Researcher: The target is an AlpA family transcriptional regulator from Gammaproteobacteria: MTHAVAVTHSNGFSCPGNWSTVQQLCRLYQVSRTTWWRWSKAPGFPAPVRFGRAVRWDAAAVEAFLTQREV

The starting nanobody, numbered sequentially along its chain, is: QVQLQESGGGLEQPGGSLRLSCATSGVTGIILGVGWYRQAPGKQRELVATFDILGGRDYADFVEGRFTISRDNAKNTVYLQMNGLRPEDTAVYYCHAAIFDRRLGRVYDYWGQGTQVTVSS

Structure prediction before any mutation:
Amino acid sequence: MTHAVAVTHSNGFSCPGNWSTVQQLCRLYQVSRTTWWRWSKAPGFPAPVRFGRAVRWDAAAVEAFLTQREV
Amino acid sequence: QVQLQESGGGLEQPGGSLRLSCATSGVTGIILGVGWYRQAPGKQRELVATFDILGGRDYADFVEGRFTISRDNAKNTVYLQMNGLRPEDTAVYYCHAAIFDRRLGRVYDYWGQGTQVTVSS
């Protein structure tokens, strides 16, 4: 793979932080996929990262975003 | 400790109005959403309206535009404005909050004690 050398920090292919699927995040926050979709469109919501057809969110970034909006 | 206190219930005539209030206190986590549920005798508790952390609002079909959920952030209070009341709206109304505990990494559900709404025919 010509992009396998994209150094993501110390151990190979992954980026820093905890990468989570929509299923994992919906389970964590107890929200529907529909609610997650609405949240993901909000201004400033962490953008997902794509690995081929897989879509992942940085779980720590999502928690930080929600924390600042606790109003 | 998290507390939810409902108020504003009572007896009304058909076509009348009531405003339910839910004051939240003791919250140290992230409130992901608040809502109102209702339960009539012999029936299952059912969703009435929700308001989530990013401003999304949902209503049950039976609301038919008669109820409006809102939030006053300065007072940590969520309201349910109920207009066009009907006898079938008679129920105990419960405030609900879904709160993410950052320390435990889990969502917990909290419920108030309920406020009775009675609509006489």
């Amino acid at each position: 793979m010509t992009h396998a050398v994209a150094v993501t920090h110390s151990n190979g292919f992954s980026c820093p932080g905890n990468w989570s699927t929509v299923q994992q995040l919906c389970r964590l926050y107890q929200v529907s996929r529909t609610t997650w979709w609405r949240w993901s469109k909000a201004p400033g919501f962490p953008a997902p990262v794509r690995f081929g057809r897989a879509v992942r969110w940085d779980a720590a970034a999502v928690e930080a975003f929600l924390t600042q909006r606790e109003v | 400790q998290v507390q939810l206190q409902e108020s504003g219930g009572g007896l009304e005539q058909p076509g009348g109005s009531l405003r339910l209030s839910c004051a939240t206190s003791g919250v140290t986590g992230i409130i992901l959403g608040v809502g109102w549920y209702r339960q009539a005798p012999g029936k299952q508790r059912e969703l009435v309206a929700t308001f989530d952390i990013l401003g999304g609002r949902d209503y049950a079909d039976f609301v038919e535009g008669r109820f409006t959920i809102s939030r006053d952030n300065a007072k940590n209070t969520v309201y349910l404005q109920m207009n066009g009341l009907r006898p079938e709206d008679t129920a105990v109304y419960y405030c609900h909050a879904a709160i993410f505990d950052r320390r435990l990494g889990r969502v917990y559900d909290y419920w108030g004690q309920g406020t009775q709404v009675t609509v006489s025919s």

Modeller: Every structure and every effect on binding here comes from computation, not experiment.

Researcher: Does the variant with G56L in CDR2 and F100L in CDR3 lose affinity for the target?

Modeller: Yes, a large loss is predicted. In the parent, the best design so far, G56 grazes target R38 and F100 rests against target L28 and Y29. The candidate has no reliable bound structure, so either leucine could be responsible.

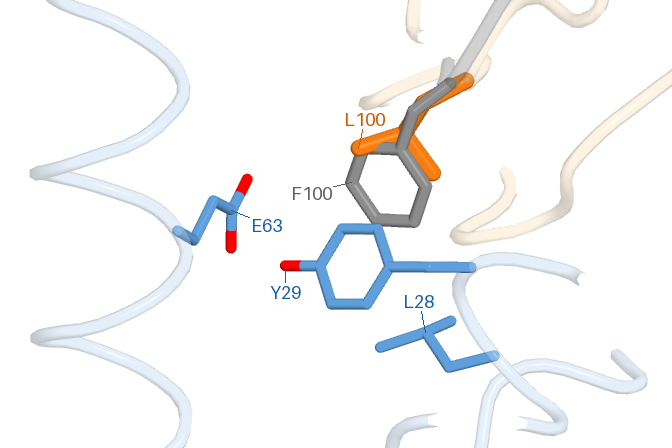
F100L near target L28, Y29 and E63, with the old side chain gray, the new one orange and target residues blue. These views use one predicted model apiece and draw its polar contacts as dashes; the description keeps to bonds found in a majority of the models.

Researcher: Would I30D in CDR1 with D109E in CDR3 bind weaker than the parent, or stronger?

Modeller: Much weaker, most likely. I30 lies against target L66 and T67, while D109 has no lasting contact. No convincing complex emerges. Placing a charge against a leucine is a plausible cost, though D109E may contribute.

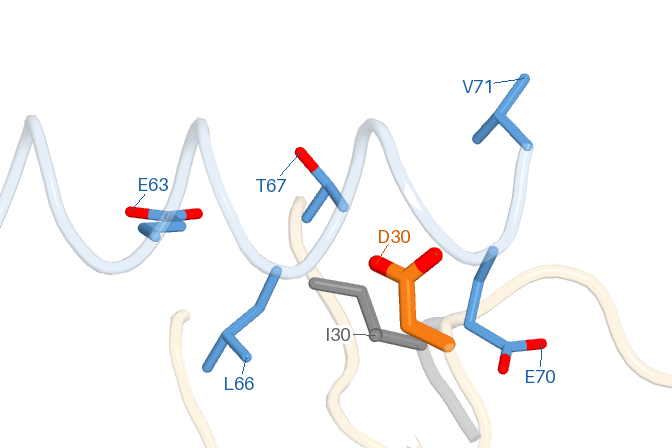
I30D near target E63, L66, T67, E70 and V71.

Researcher: What is the expected binding outcome of L32N in CDR1 with G105D in CDR3?

Modeller: Probably greatly diminished binding, with no dependable placement on the target. The parent's L32 packs against target Y29, and G105 just brushes target L28. Both mutations put polar groups beside largely nonpolar side chains, which may explain the drop.

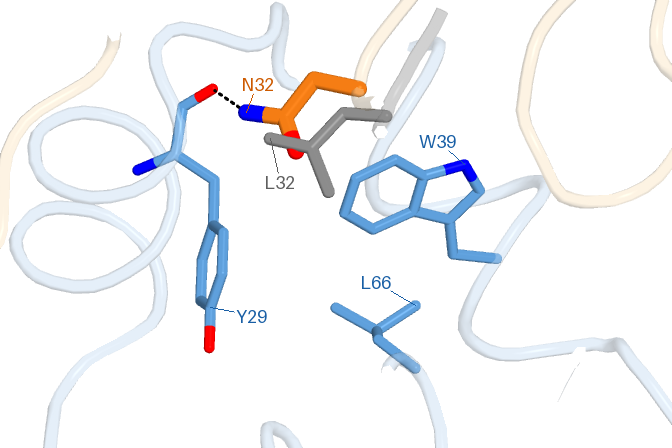
L32N near target Y29, W39 and L66.

Researcher: How do D52Q in CDR2 and F100N affect the thermodynamic favourability of binding?

Modeller: It is essentially unaffected in the prediction. D52 has a salt bridge to target R38 and both hydrogen-bonds and packs with target W39; Q52 merely grazes target V71. N100 still meets target Y29 and hydrogen-bonds to the backbone of L28. Binder R102 loses its salt bridge to target E70, but binder I31 and V34 engage the target's C-terminal end, perhaps compensating. The starting design remains the parent.

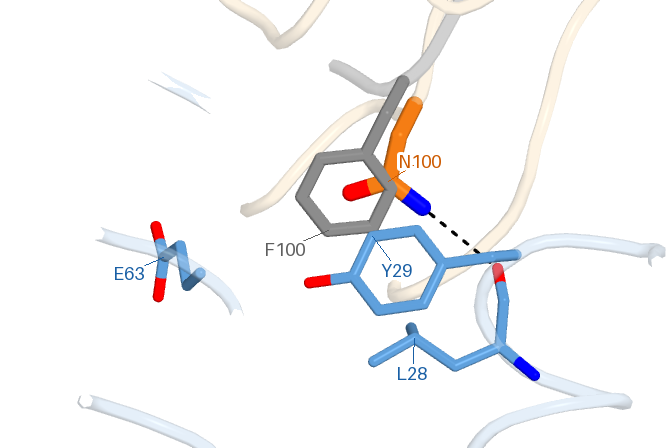
F100N near target L28, Y29 and E63.

Researcher: Does the I30L variant with D58W in CDR2 lose affinity?

Modeller: No, predicted affinity is preserved. L30 keeps target L66 and trades T67 for E70, suggesting that another aliphatic side chain suits this spot. Position 58 makes no stable contact either way. Binder L54 gains target L66, while binder I53 loses target R69. Neither mutation is kept.

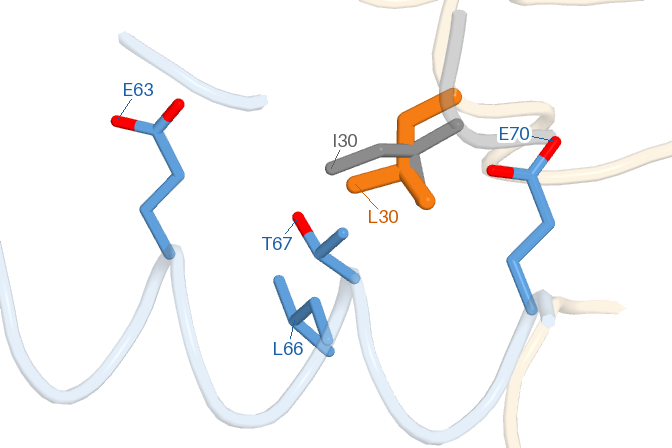
I30L near target E63, L66, T67 and E70.

Researcher: Would G56Y with G105R bind weaker or stronger?

Modeller: Stronger, most likely. Both glycines only skim the target. Now Y56 lies against target R38, a pairing that suits an aromatic ring, and R105 reaches a salt bridge with target E63. Target R38 also switches its salt bridge from binder D52 to D58. Either mutation could supply the gain, and both enter the new parent.

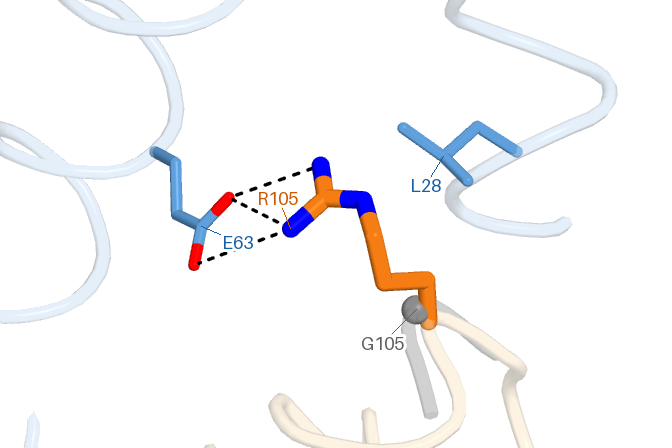
G105R near target L28 and E63.

Researcher: What is the expected outcome of G29S in CDR1 with L54D in CDR2?

Modeller: Probably diminished binding. Position 29 grazes target E70 either way. L54 nestles against target W39, F65 and R69, whereas D54 keeps W39, leaves the others and pairs with target R38. Binder D52 regains R38 but loses its hydrogen bond to W39, and binder D58 loses R38. The new charge pairing seems a poor exchange for hydrophobic packing.

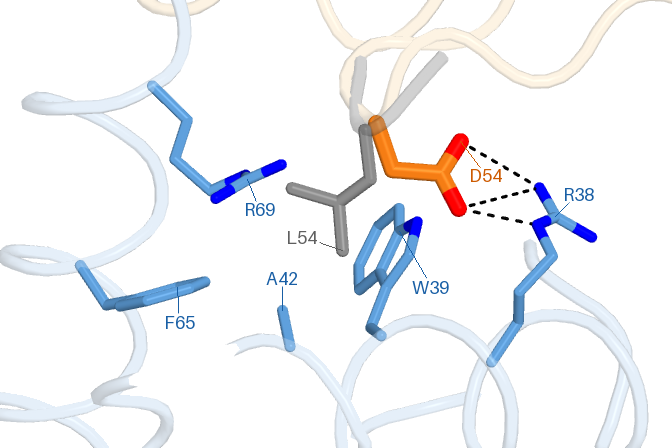
L54D near target R38, W39, A42, F65 and R69.

Researcher: How is the favourability of binding affected by Y56Q with F100G?

Modeller: It goes down steeply in the prediction, leaving no trustworthy complex. The candidate removes the rings that cover target R38 and target L28 and Y29. Glycine may also loosen CDR3, but the effects cannot be separated.

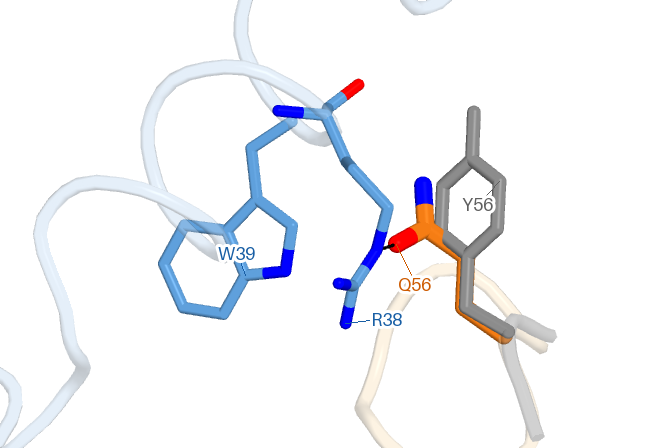
Y56Q near target R38 and W39.

Researcher: Does the variant with I31L in CDR1 and A98S in CDR3 lose affinity?

Modeller: No, it is predicted to gain affinity. Neither original residue holds a contact; L31 now just brushes target E70, and S98 stays clear. The contacts do not explain the gain. Both mutations carry forward.

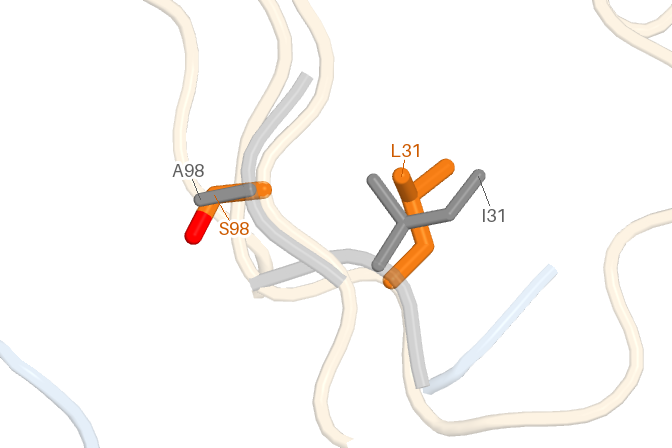
I31L and A98S, with no target residue close enough to be drawn.

Researcher: Would L32W with L54E bind weaker or stronger?

Modeller: Much weaker, most likely, and no credible bound arrangement appears. Tryptophan may crowd the space L32 fills beside target Y29, while glutamate brings charge to target W39 and F65, where L54 packs. Either could be costly.

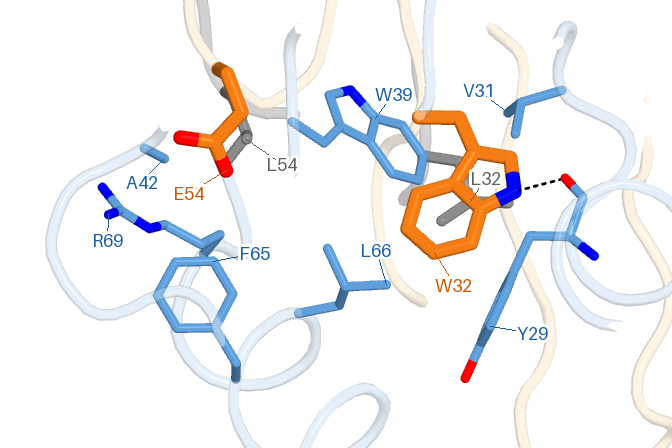
L54E and L32W near target Y29, V31, W39, A42, F65, L66 and R69.

Researcher: What is the expected outcome of I30R with R105L?

Modeller: Probably sharply diminished binding, without a settled pose. Arginine replaces the compact hydrophobic group on target L66 and T67, and leucine cannot keep the salt bridge to target E63. The starting design docks without that bridge, so its loss may not be the whole story.

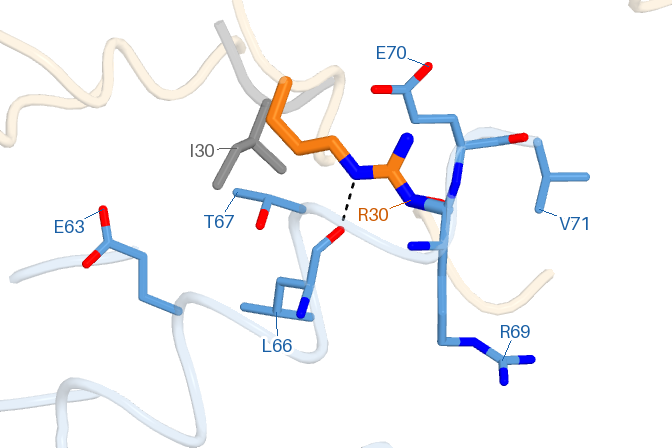
I30R near target E63, L66, T67, R69, E70 and V71.

Researcher: How do F100T and R105I affect the favourability of binding?

Modeller: The computed favourability falls a long way, and the binding geometry is uncertain. Threonine offers target L28 and Y29 less surface than phenylalanine, and isoleucine cannot pair with target E63. Since asparagine is tolerated at 100 alongside D52Q, ring loss alone is not a sure explanation.

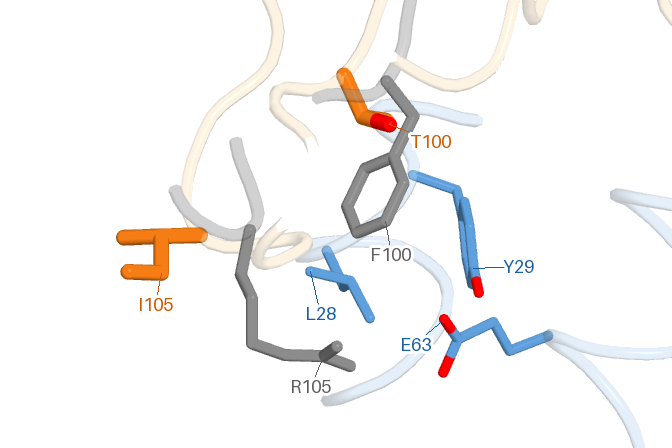
F100T and R105I near target L28, Y29 and E63.

Researcher: Does the L31F variant with V107H in CDR3 lose affinity?

Modeller: Yes, predicted affinity is lost. F31 grazes target E70, as leucine does, and also V71. H107 meets target Y29 and Q30 just as valine does. With so little changed, the contacts leave this decline unexplained.

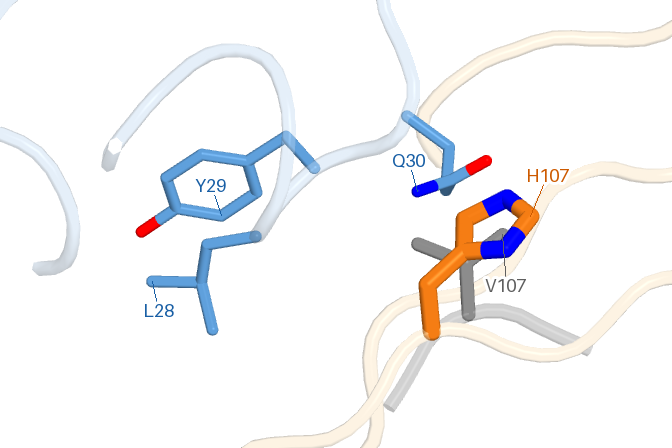
V107H near target L28, Y29 and Q30.

Researcher: Would D52L with L54K bind weaker or stronger?

Modeller: Far weaker, most likely. L52 loses the hydrogen bond to target W39 and only skims R38. K54 keeps target F65, reaches E70 and hydrogen-bonds to the backbone of Q68, but abandons W39 and R69. Binder I53 also loses target R69. Binder L32 gains target W39, apparently too little to offset CDR2's retreat.

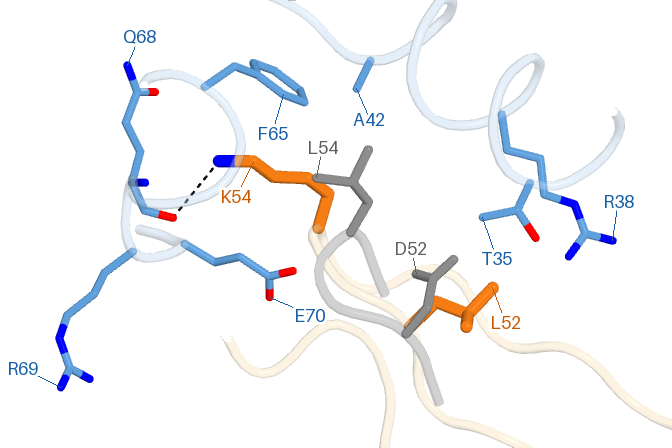
L54K and D52L near target T35, R38, A42, F65, Q68, R69 and E70.

Researcher: What is the expected outcome of G33I in CDR1 with D109H?

Modeller: Probably improved binding. Neither position has a persistent contact in the parent. Now I33 brushes target V31, H109 hydrogen-bonds to target Q30, and binder L32 and D52 both pack against target W39. The added bond and closer fit may each help. This candidate becomes the parent.

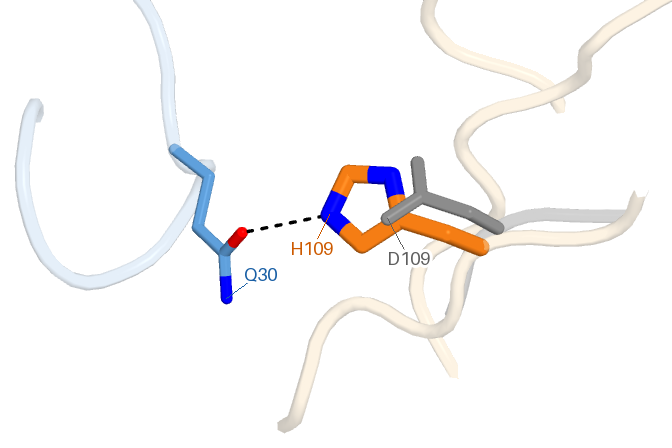
D109H near target Q30.

Researcher: How is the favourability of binding affected by L32Y with D58S?

Modeller: It is predicted to go down markedly. Y32 keeps leucine's contacts with target Y29 and W39 and adds a hydrogen bond to the Y29 backbone. However, S58 loses the salt bridge to target R38, and binder D52 stops packing against W39. Binder L31, V34 and I53 pick up target V71, suggesting a shifted fit. Either the shift or the lost bridge could be responsible.

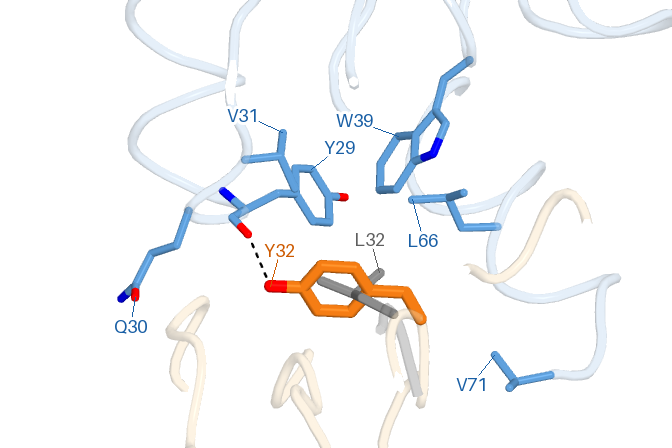
L32Y near target Y29, Q30, V31, W39, L66 and V71.

Researcher: Which design is best overall?

Modeller: The one carrying I31L, G33I, G56Y, A98S, G105R and D109H. It is predicted to bind far better than the start, with moderate confidence in its interface: QVQLQESGGGLEQPGGSLRLSCATSGVTGILLIVGWYRQAPGKQRELVATFDILGYRDYADFVEGRFTISRDNAKNTVYLQMNGLRPEDTAVYYCHASIFDRRLRRVYHYWGQGTQVTVSS

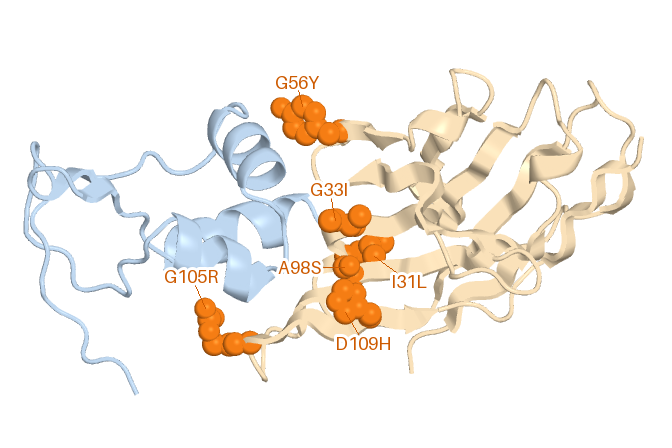
The final complex, with the target pale blue, the binder pale orange and side chains that differ from the start as orange spheres.

Researcher: What does this target want from a binder?

Modeller: The predictions favor a hydrophobic centre on the target's helices. Aliphatic side chains suit binder 30 against target L66 and T67, binder 32 against Y29 and W39, and binder 53 and 54 around W39, F65, L66 and R69. Rings at binder 56 and 100 cover target R38 and W39 and target L28 and Y29, respectively, though asparagine can serve at 100 in one combination.

Around that centre they favor matched polar partners: binder D58, R102 and R105 form salt bridges with target R38, E70 and E63, while binder D52 and H109 hydrogen-bond to target W39 and Q30.

They disfavor charge at binder 30 or 54, asparagine or large rings at 32, and acidic or aliphatic residues at 105. Because the mutations come in pairs, these preferences are inferences, and an added hydrogen bond or salt bridge does not guarantee better predicted binding.